Biochemist: The target is a tautomerase from Actinomycetes: MPVFTIDVPHGVSPDAKRTMMKAITDALHEAWPIPDTRGWLREYSADNVSQDGRIDAEPVRPVCSLEAPELSSLEAKRTVVQKIESAITAAYAGLANTAEVLVLINHYPLADVGWHAALQSDNPEIVEAIAALNAPPTPHAPYEISS

The starting nanobody, numbered sequentially along its chain, is: EVQLVESGGGLVQPGGSLRLSCAASGRTFSISLMAWYRQAPGKGRELVAGIIFYRYTKYADSVKGRFTISRDNAKNTLYLQMNSLRPEDTAVYYCVASSNMSLTLDELVDDPDAYWGQGTLVTVSS

Co-folded model of the target and the binder:
Amino acid sequence: MPVFTIDVPHGVSPDAKRTMMKAITDALHEAWPIPDTRGWLREYSADNVSQDGRIDAEPVRPVCSLEAPELSSLEAKRTVVQKIESAITAAYAGLANTAEVLVLINHYPLADVGWHAALQSDNPEIVEAIAALNAPPTPHAPYEISS
Amino acid sequence: EVQLVESGGGLVQPGGSLRLSCAASGRTFSISLMAWYRQAPGKGRELVAGIIFYRYTKYADSVKGRFTISRDNAKNTLYLQMNSLRPEDTAVYYCVASSNMSLTLDELVDDPDAYWGQGTLVTVSS
Repeated sequence: MPVFTIDVPHGVSPDAKRTMMKAITDALHEAWPIPDTRGWLREYSADNVSQDGRIDAEPVRPVCSLEAPELSSLEAKRTVVQKIESAITAAYAGLANTAEVLVLINHYPLADVGWHAALQSDNPEIVEAIAALNAPPTPHAPYEISS
Repeated sequence: EVQLVESGGGLVQPGGSLRLSCAASGRTFSISLMAWYRQAPGKGRELVAGIIFYRYTKYADSVKGRFTISRDNAKNTLYLQMNSLRPEDTAVYYCVASSNMSLTLDELVDDPDAYWGQGTLVTVSS
């Protein structure tokens, strides 16, 4: 369900890509423990990237964009941002301006996500499972998490 | 295609414990729903416990407080810890999995695209 895209320059080895994509996926699974995390790596020539309207004026500043269900924990989001920045920095050192990594977190409503010709909001158990990410546990947590 | 293989069934005395495992292989990385169903002799399959995504669990009333479902995402394995077993828990236990997030756990029995294991027999008897 979560989707991330990374906009970066060319030049990274296949092994560095695998390490980075795994590290980002692991960070997302920690914050959103949801299967089906889709990652997209988009590589650009320097002449296809601008900074303040100028092409090829400095090393490319990486951008990572996340699409995920609502997560209200600021600490979980800070951890995700820090881990994504670290993963991109490790992969793109010397190839990009890794001091200026930008991470965007876009929350989507379950009514705006479609799969198998249905909306995710159409399944009350999916709604309960996602709501549980943002609810504190009860003091004597039951055997199931109920909404 | 997904393949499910259950293990851990056997004969146990009332009050005993068993741990069932279900190993998933094949195209497992998008499975969103996993559950244990059971079928006692002469009865239909009934939901025992299920897990939505990796952590959100639901249980049949008859097993609450005695059974615990869990999922190991790295090993693609579903577990059912069964404690305080009773003779009425005697059944063949089936692992079921689906990527169809339009279904509730109770609806998996009616989904022609759900993946089922072959089952493991649990007998609770003195």

All structures and binding outcomes discussed here are computed, not measured.

What happens when the binder's CDR2 takes tyrosine 54 to aspartate, arginine 55 to glutamine and tyrosine 56 to phenylalanine?

Structural biologist: Tyr54 lies against the target's His29, Pro33, Ile34 and Pro35, and Arg55 against Pro33. Tyr56 hydrogen-bonds to target Glu128 and touches Ala129 and Ala132. The mutant ranks worse, so the starting design remains the baseline. In a shifted pose, Asp54 hydrogen-bonds to His29 but leaves Pro33 and Ile34, while Phe56, lacking a hydroxyl, loses Glu128 and moves toward target Tyr143. Either loss could matter.

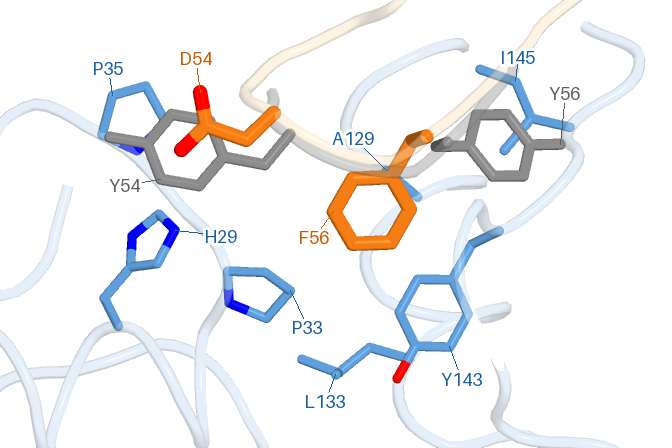
Tyrosine 54 to aspartate and tyrosine 56 to phenylalanine, with old side chains gray, new ones orange, and target residues including His29, Pro35 and Tyr143 blue. These views use one predicted model apiece and draw its polar contacts as dashes; a bond that most other predictions lack is treated as absent in the text.

Biochemist: What about tyrosine 56 to phenylalanine with serine 99 to lysine?

Structural biologist: Tyr56 has its bond to target Glu128, and Ser99 in CDR3 grazes target Trp115. This ranks about the same and is not kept. Phe56 settles against target Pro33, Ala129, Leu133 and Tyr143, and binder Thr57 gains a backbone hydrogen bond with Tyr143, perhaps offsetting the lost contacts.

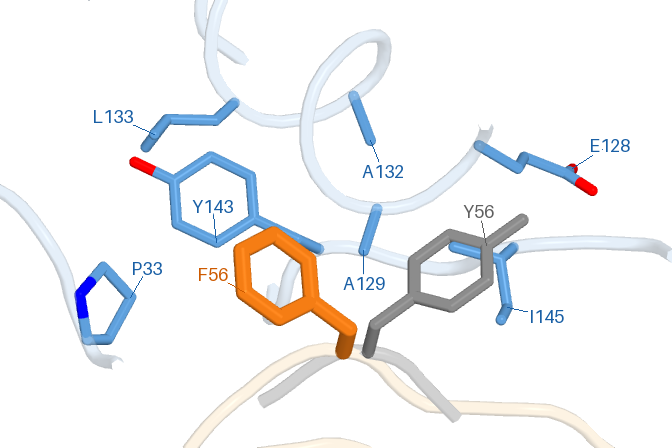
Tyrosine 56 to phenylalanine, near target Glu128, Leu133 and Tyr143.

Biochemist: And isoleucine 52 to threonine, tyrosine 54 to phenylalanine and serine 102 to threonine?

Structural biologist: Ile52 rests on Glu125 and Ala129 in a target helix, Tyr54 covers the patch around target Pro33, and Ser102 skims target Trp115 and nearby residues. The combination ranks far worse, and no reliable binding pose emerges. A smaller, polar residue at 52 may support the helix poorly, but that change is not isolated.

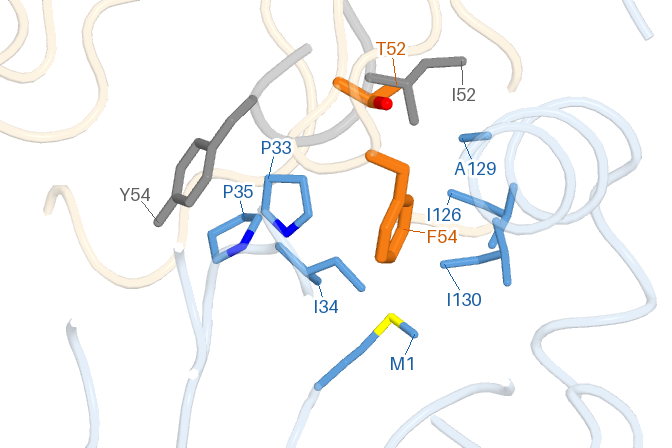
Tyrosine 54 to phenylalanine and isoleucine 52 to threonine, with target Pro33, Pro35 and Ala129.

Biochemist: How does isoleucine 52 to proline fare alone?

Structural biologist: It replaces the same contact with target Glu125 and Ala129, and ranks far worse. The nanobody cannot be placed with confidence. Proline restricts the backbone and lacks an amide hydrogen, so it may distort CDR2 as well as remove packing.

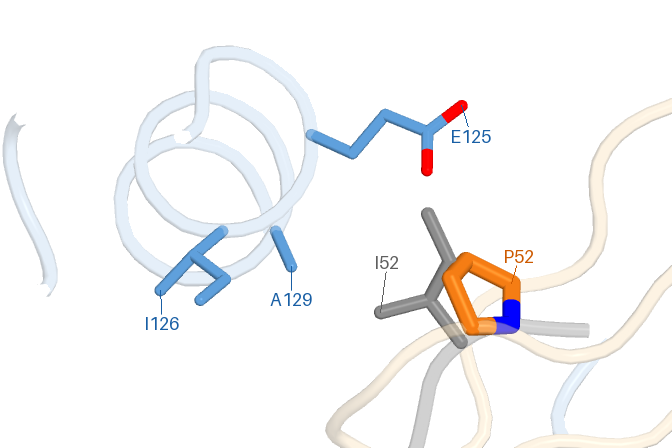
Isoleucine 52 to proline, beside target Glu125, Ile126 and Ala129.

Biochemist: What of tyrosine 54 to phenylalanine with leucine 103 to valine?

Structural biologist: Tyr54 covers the target's Pro33 patch, and Leu103 hydrogen-bonds through its backbone to target Asn123. This pair ranks better and becomes the baseline. Phe54 keeps the ring's contacts and adds a backbone-to-backbone hydrogen bond with Pro33, while Val103 retains the Asn123 bond. Without its hydroxyl the ring may sit more snugly on this largely nonpolar patch, though valine could also contribute.

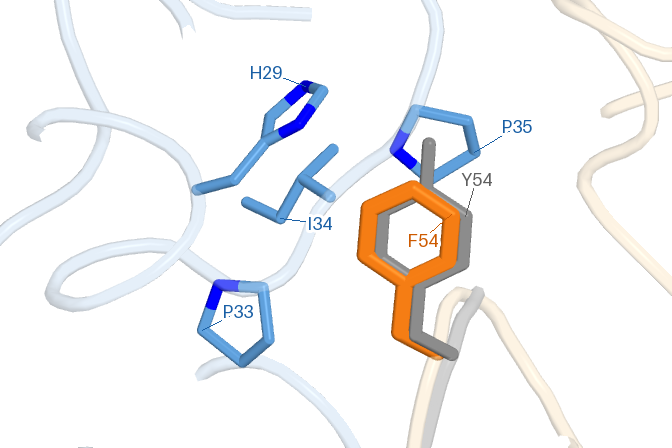
Tyrosine 54 to phenylalanine, with target His29, Pro33, Ile34 and Pro35.

Biochemist: From there, phenylalanine 54 to aspartate and serine 99 to isoleucine?

Structural biologist: Phe54 spans target His29, Pro33, Ile34 and Pro35, whereas Ser99 only brushes target Trp115. The result ranks far worse. Asp54 hardly reaches Pro33, and the pose shifts, bringing binder Asp106 near the similarly charged target Glu125. Ile99 stays peripheral, so the likelier cause is a small, charged group replacing a broad hydrophobic ring.

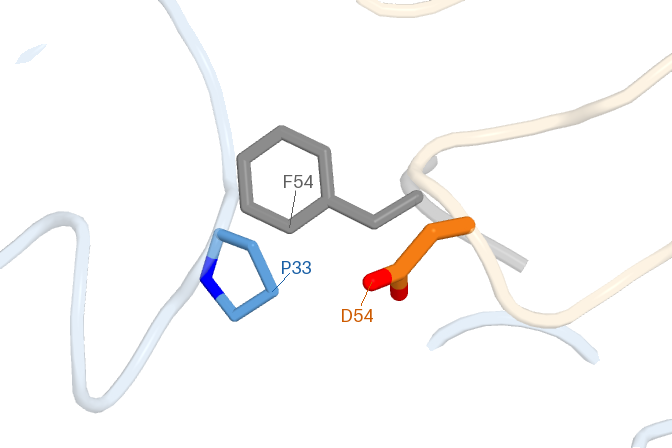
Phenylalanine 54 to aspartate, near target Pro33.

Biochemist: What does serine 32 to alanine do in CDR1?

Structural biologist: Ser32 makes glancing contact with target Pro35. The substitution ranks worse. Alanine touches Pro35 just as lightly, so the contacts do not explain the drop.

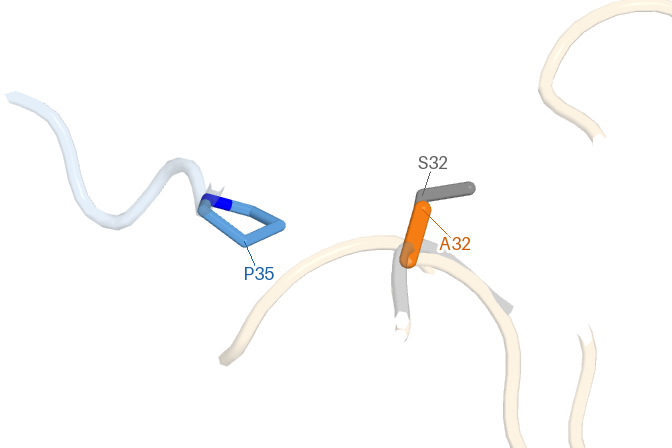
Serine 32 to alanine, near target Pro35.

Biochemist: And phenylalanine 29 to tyrosine, in the same loop?

Structural biologist: Phe29 sits at the fringe, just reaching target Pro35 and Asp36. With tyrosine, the design ranks worse. The added hydroxyl finds no target partner, and the interface offers no clear explanation.

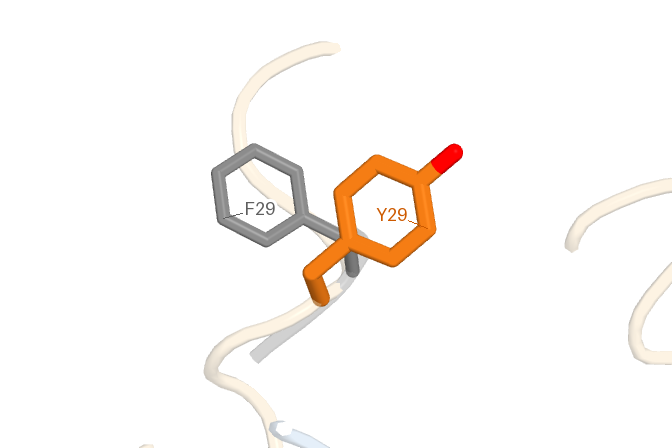
Phenylalanine 29 to tyrosine, with no target residue close enough to draw.

Biochemist: Suppose serine 32 to alanine comes with serine 99 to arginine and glutamate 107 to glutamine?

Structural biologist: The serines graze target Pro35 and Trp115 respectively, and Glu107 has no lasting target contact. Together the substitutions rank better, and all three enter the baseline. The new residues remain peripheral, but binder Ser30 now meets target Asp36. Since Ala32 alone ranks worse, the other two may be responsible, perhaps because a more positive binder suits this acidic site.

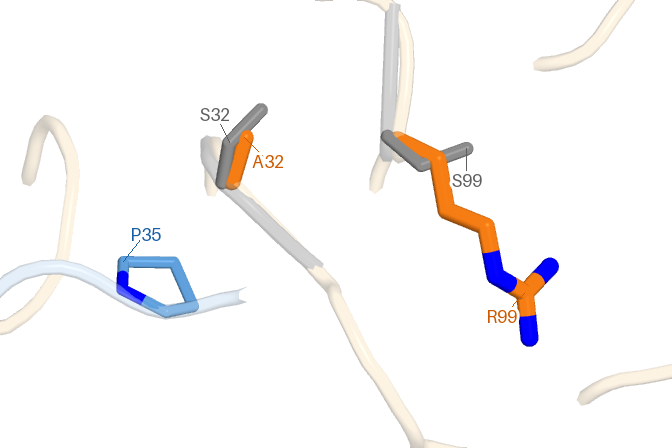
Serine 32 to alanine and serine 99 to arginine, with target Pro35.

Biochemist: How about arginine 55 to valine, threonine 57 to isoleucine and methionine 101 to proline?

Structural biologist: Arg55 touches target Pro33, and Thr57 has no steady partner. Met101 nestles among target Met1, Trp115 and Ile126, with a backbone hydrogen bond to Asn123. This mutant ranks far worse and yields no dependable pose. Proline could both remove that packing and bend CDR3 away from Asn123, although the other substitutions may share the blame.

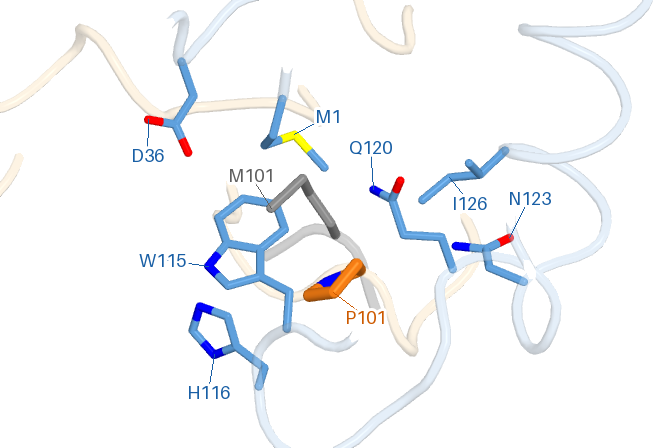
Methionine 101 to proline, among target Met1, Trp115, Asn123 and Ile126.

Biochemist: And methionine 101 to isoleucine with threonine 104 to serine?

Structural biologist: Met101 occupies that same hydrophobic spot, and Thr104 leans on target Pro124 and Glu125. The pair ranks far worse. Ile101 keeps target Trp115, Ile126 and the Asn123 bond but trades Met1 for Gln120, while Ser104 makes only faint contact. Methionine's flexible reach, threonine's methyl group or both seem important, however conservative the substitutions look.

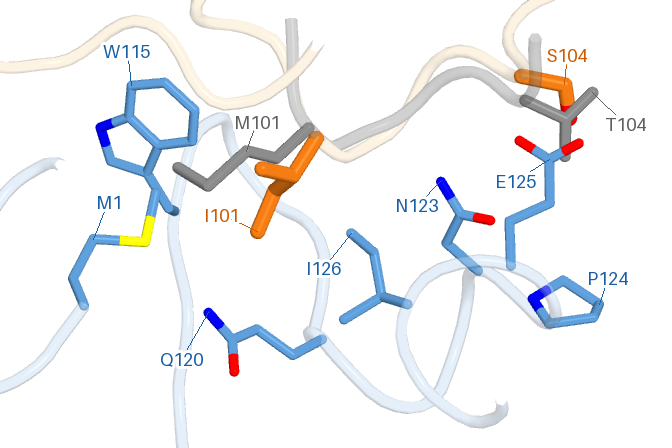
Methionine 101 to isoleucine and threonine 104 to serine, with target Met1, Trp115, Pro124 and Glu125.

Biochemist: What follows from isoleucine 52 to tyrosine, phenylalanine 54 to valine and threonine 104 to tyrosine?

Structural biologist: Ile52 and Thr104 both meet the target helix around Glu125, and Phe54 covers the Pro33 patch. The design ranks far worse, with no trustworthy placement on the target. Two bulky rings may crowd the helix while valine leaves the patch underfilled, but their effects cannot be separated.

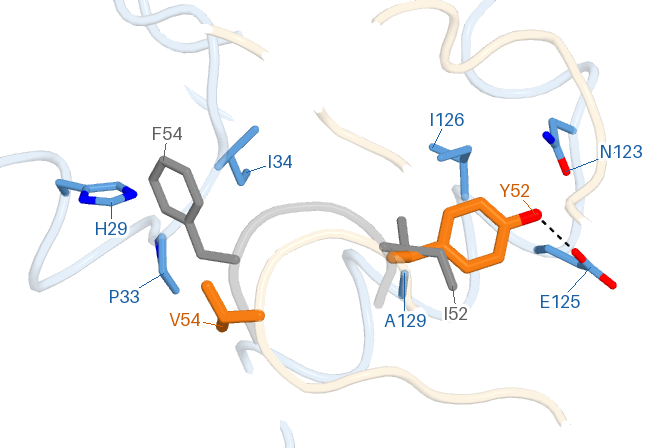
Phenylalanine 54 to valine and isoleucine 52 to tyrosine, with target Pro33, Ile34, Glu125 and Ala129.

Biochemist: What about phenylalanine 29 to glutamate, alanine 32 to serine and arginine 99 to serine?

Structural biologist: In this baseline Phe29 has no stable target contact, while Ala32 and Arg99 skim target Pro35 and Trp115. The mutant ranks worse. Binder Ser30 loses target Asp36, and binder Ile52 loses Ala129. Glu29 lies at the edge of Asp36 and a positive charge is gone, which fits the charge explanation without proving it.

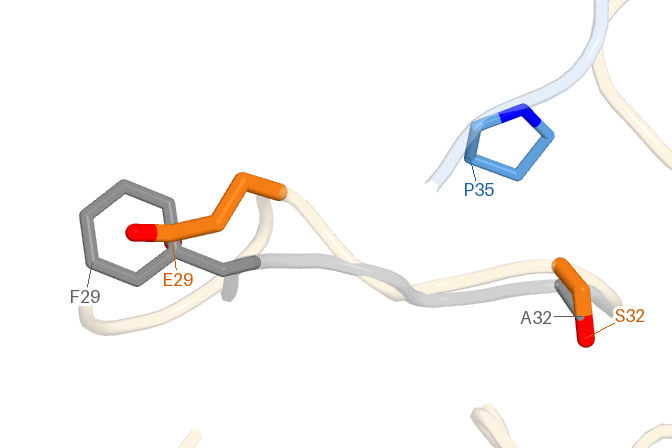
Phenylalanine 29 to glutamate and alanine 32 to serine, near target Pro35.

Biochemist: And phenylalanine 54 to tyrosine with serine 102 to glycine?

Structural biologist: Phe54 has its packing and backbone bond at target Pro33, and Ser102 lightly touches target Trp115, Ala118 and Asn123. This ranks worse than the baseline. Tyr54 covers the same patch but lacks the backbone bond, as in the starting design. That suggests a preference for phenylalanine, though glycine may also loosen CDR3.

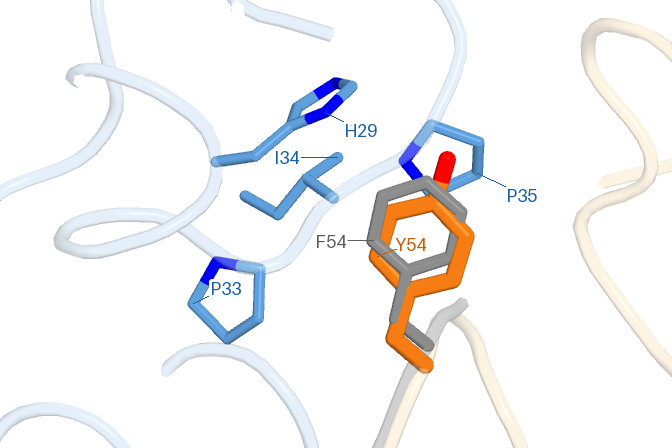
Phenylalanine 54 to tyrosine, with target His29, Pro33, Ile34 and Pro35.

Biochemist: How do phenylalanine 53 to tryptophan, tyrosine 56 to methionine and lysine 58 to histidine fare?

Structural biologist: Phe53 bridges the target's Ile34 and Pro35 and its helix at Ile126, Ala129 and Ile130. Tyr56 bonds to target Glu128, and Lys58 forms salt bridges with Glu125 and Glu128. The trio ranks far worse. Trp53 keeps most of the packing, but Met56 and His58 leave the glutamates, reaching target Ile145 and Tyr143 respectively. Losing those polar links is the probable cost.

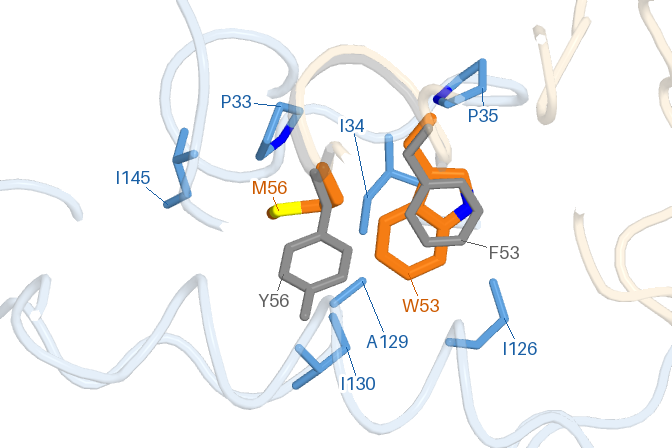
Phenylalanine 53 to tryptophan and tyrosine 56 to methionine, with target Ile34, Ile126, Ala129 and Ile145.

Biochemist: What does serine 102 to asparagine do alone?

Structural biologist: Ser102 only just reaches target Trp115, Ala118 and Asn123. Asparagine ranks better and joins the baseline. It rests against Trp115 and hydrogen-bonds to that residue's backbone, so the longer amide side chain apparently spans a gap that serine cannot.

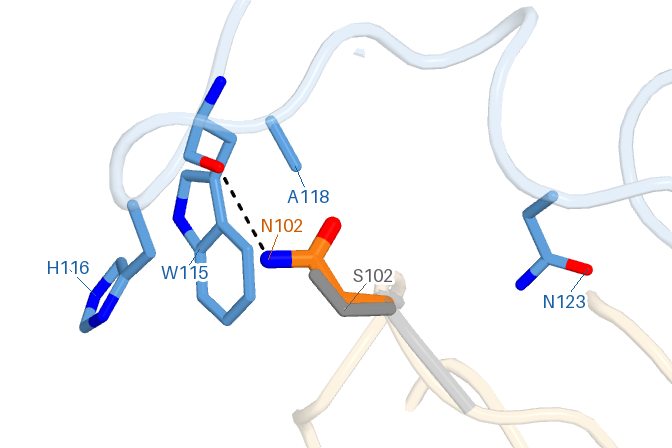
Serine 102 to asparagine, with target Trp115, His116, Ala118 and Asn123.

Biochemist: Then isoleucine 52 to leucine with asparagine 102 to glycine?

Structural biologist: Ile52 now rests on target Glu125, and Asn102 holds target Trp115. This mutant ranks far worse. Gly102 loses Trp115, and although Leu52 adds target Ile126, the pose shifts: binder Lys58 loses its salt bridge to Glu128, and binder Asp106 approaches Glu125. The missing amide and the altered branching at 52 may both contribute.

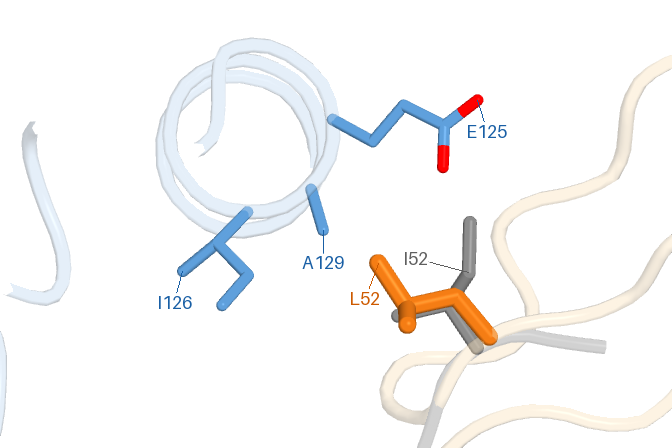
Isoleucine 52 to leucine, beside target Glu125, Ile126 and Ala129.

Biochemist: And arginine 55 to valine, methionine 101 to glycine and asparagine 102 to serine?

Structural biologist: Arg55 touches target Pro33 and Ser147, Met101 lies on target Met1 and Trp115, and Asn102 bonds to Trp115. The combination ranks far worse, and its pose is uncertain. Shortening both CDR3 side chains plausibly removes the hold around Trp115, though Val55 may matter too.

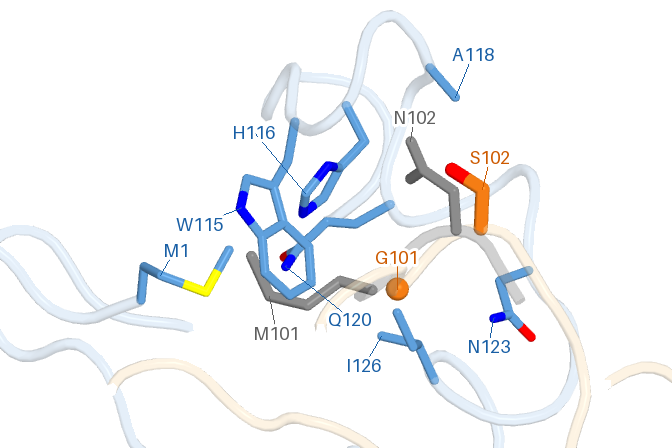
Methionine 101 to glycine and asparagine 102 to serine, with target Met1, Trp115 and Asn123.

Biochemist: Which design is best overall?

Structural biologist: The one carrying serine 32 to alanine, tyrosine 54 to phenylalanine, serine 99 to arginine, serine 102 to asparagine, leucine 103 to valine and glutamate 107 to glutamine. It ranks far better than the start, with a confidently predicted interface.

Its sequence is: EVQLVESGGGLVQPGGSLRLSCAASGRTFSIALMAWYRQAPGKGRELVAGIIFFRYTKYADSVKGRFTISRDNAKNTLYLQMNSLRPEDTAVYYCVASRNMNVTLDQLVDDPDAYWGQGTLVTVSS

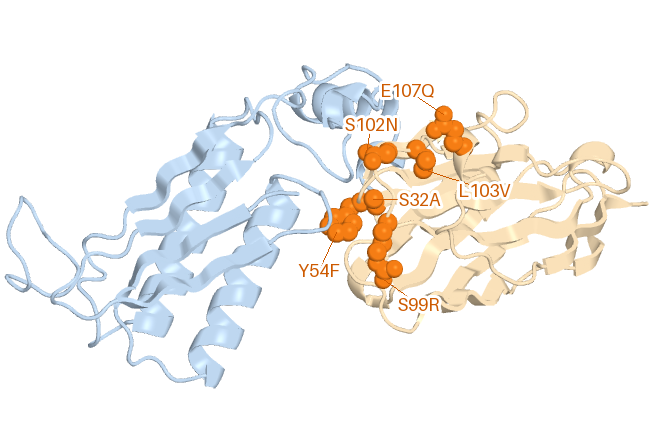
The final complex, target pale blue and binder pale orange, with side chains that differ from the start as orange spheres.

Biochemist: So what does this target want from a binder?

Structural biologist: In CDR2, the predictions favor isoleucine at 52 against the target helix, and phenylalanines at 53 and 54 over the nonpolar loop from Pro33 to Pro35. Tyrosine at 56 supplies a hydrogen bond to target Glu128, and lysine at 58 a positive charge for both Glu125 and Glu128.

In CDR3, they favor a long, flexible methionine at 101 and an asparagine at 102 against target Trp115, with threonine at 104 on Pro124 and Glu125. The binder's backbone at 101, 103 and 105 hydrogen-bonds to target Asn123 and Glu125. A more positive rim may also help.

They disfavor proline at 52 and, less certainly because the substitutions come in groups, other replacements there, aspartate or valine at 54, shorter residues at 101, glycine at 102, and giving up the links to both target glutamates.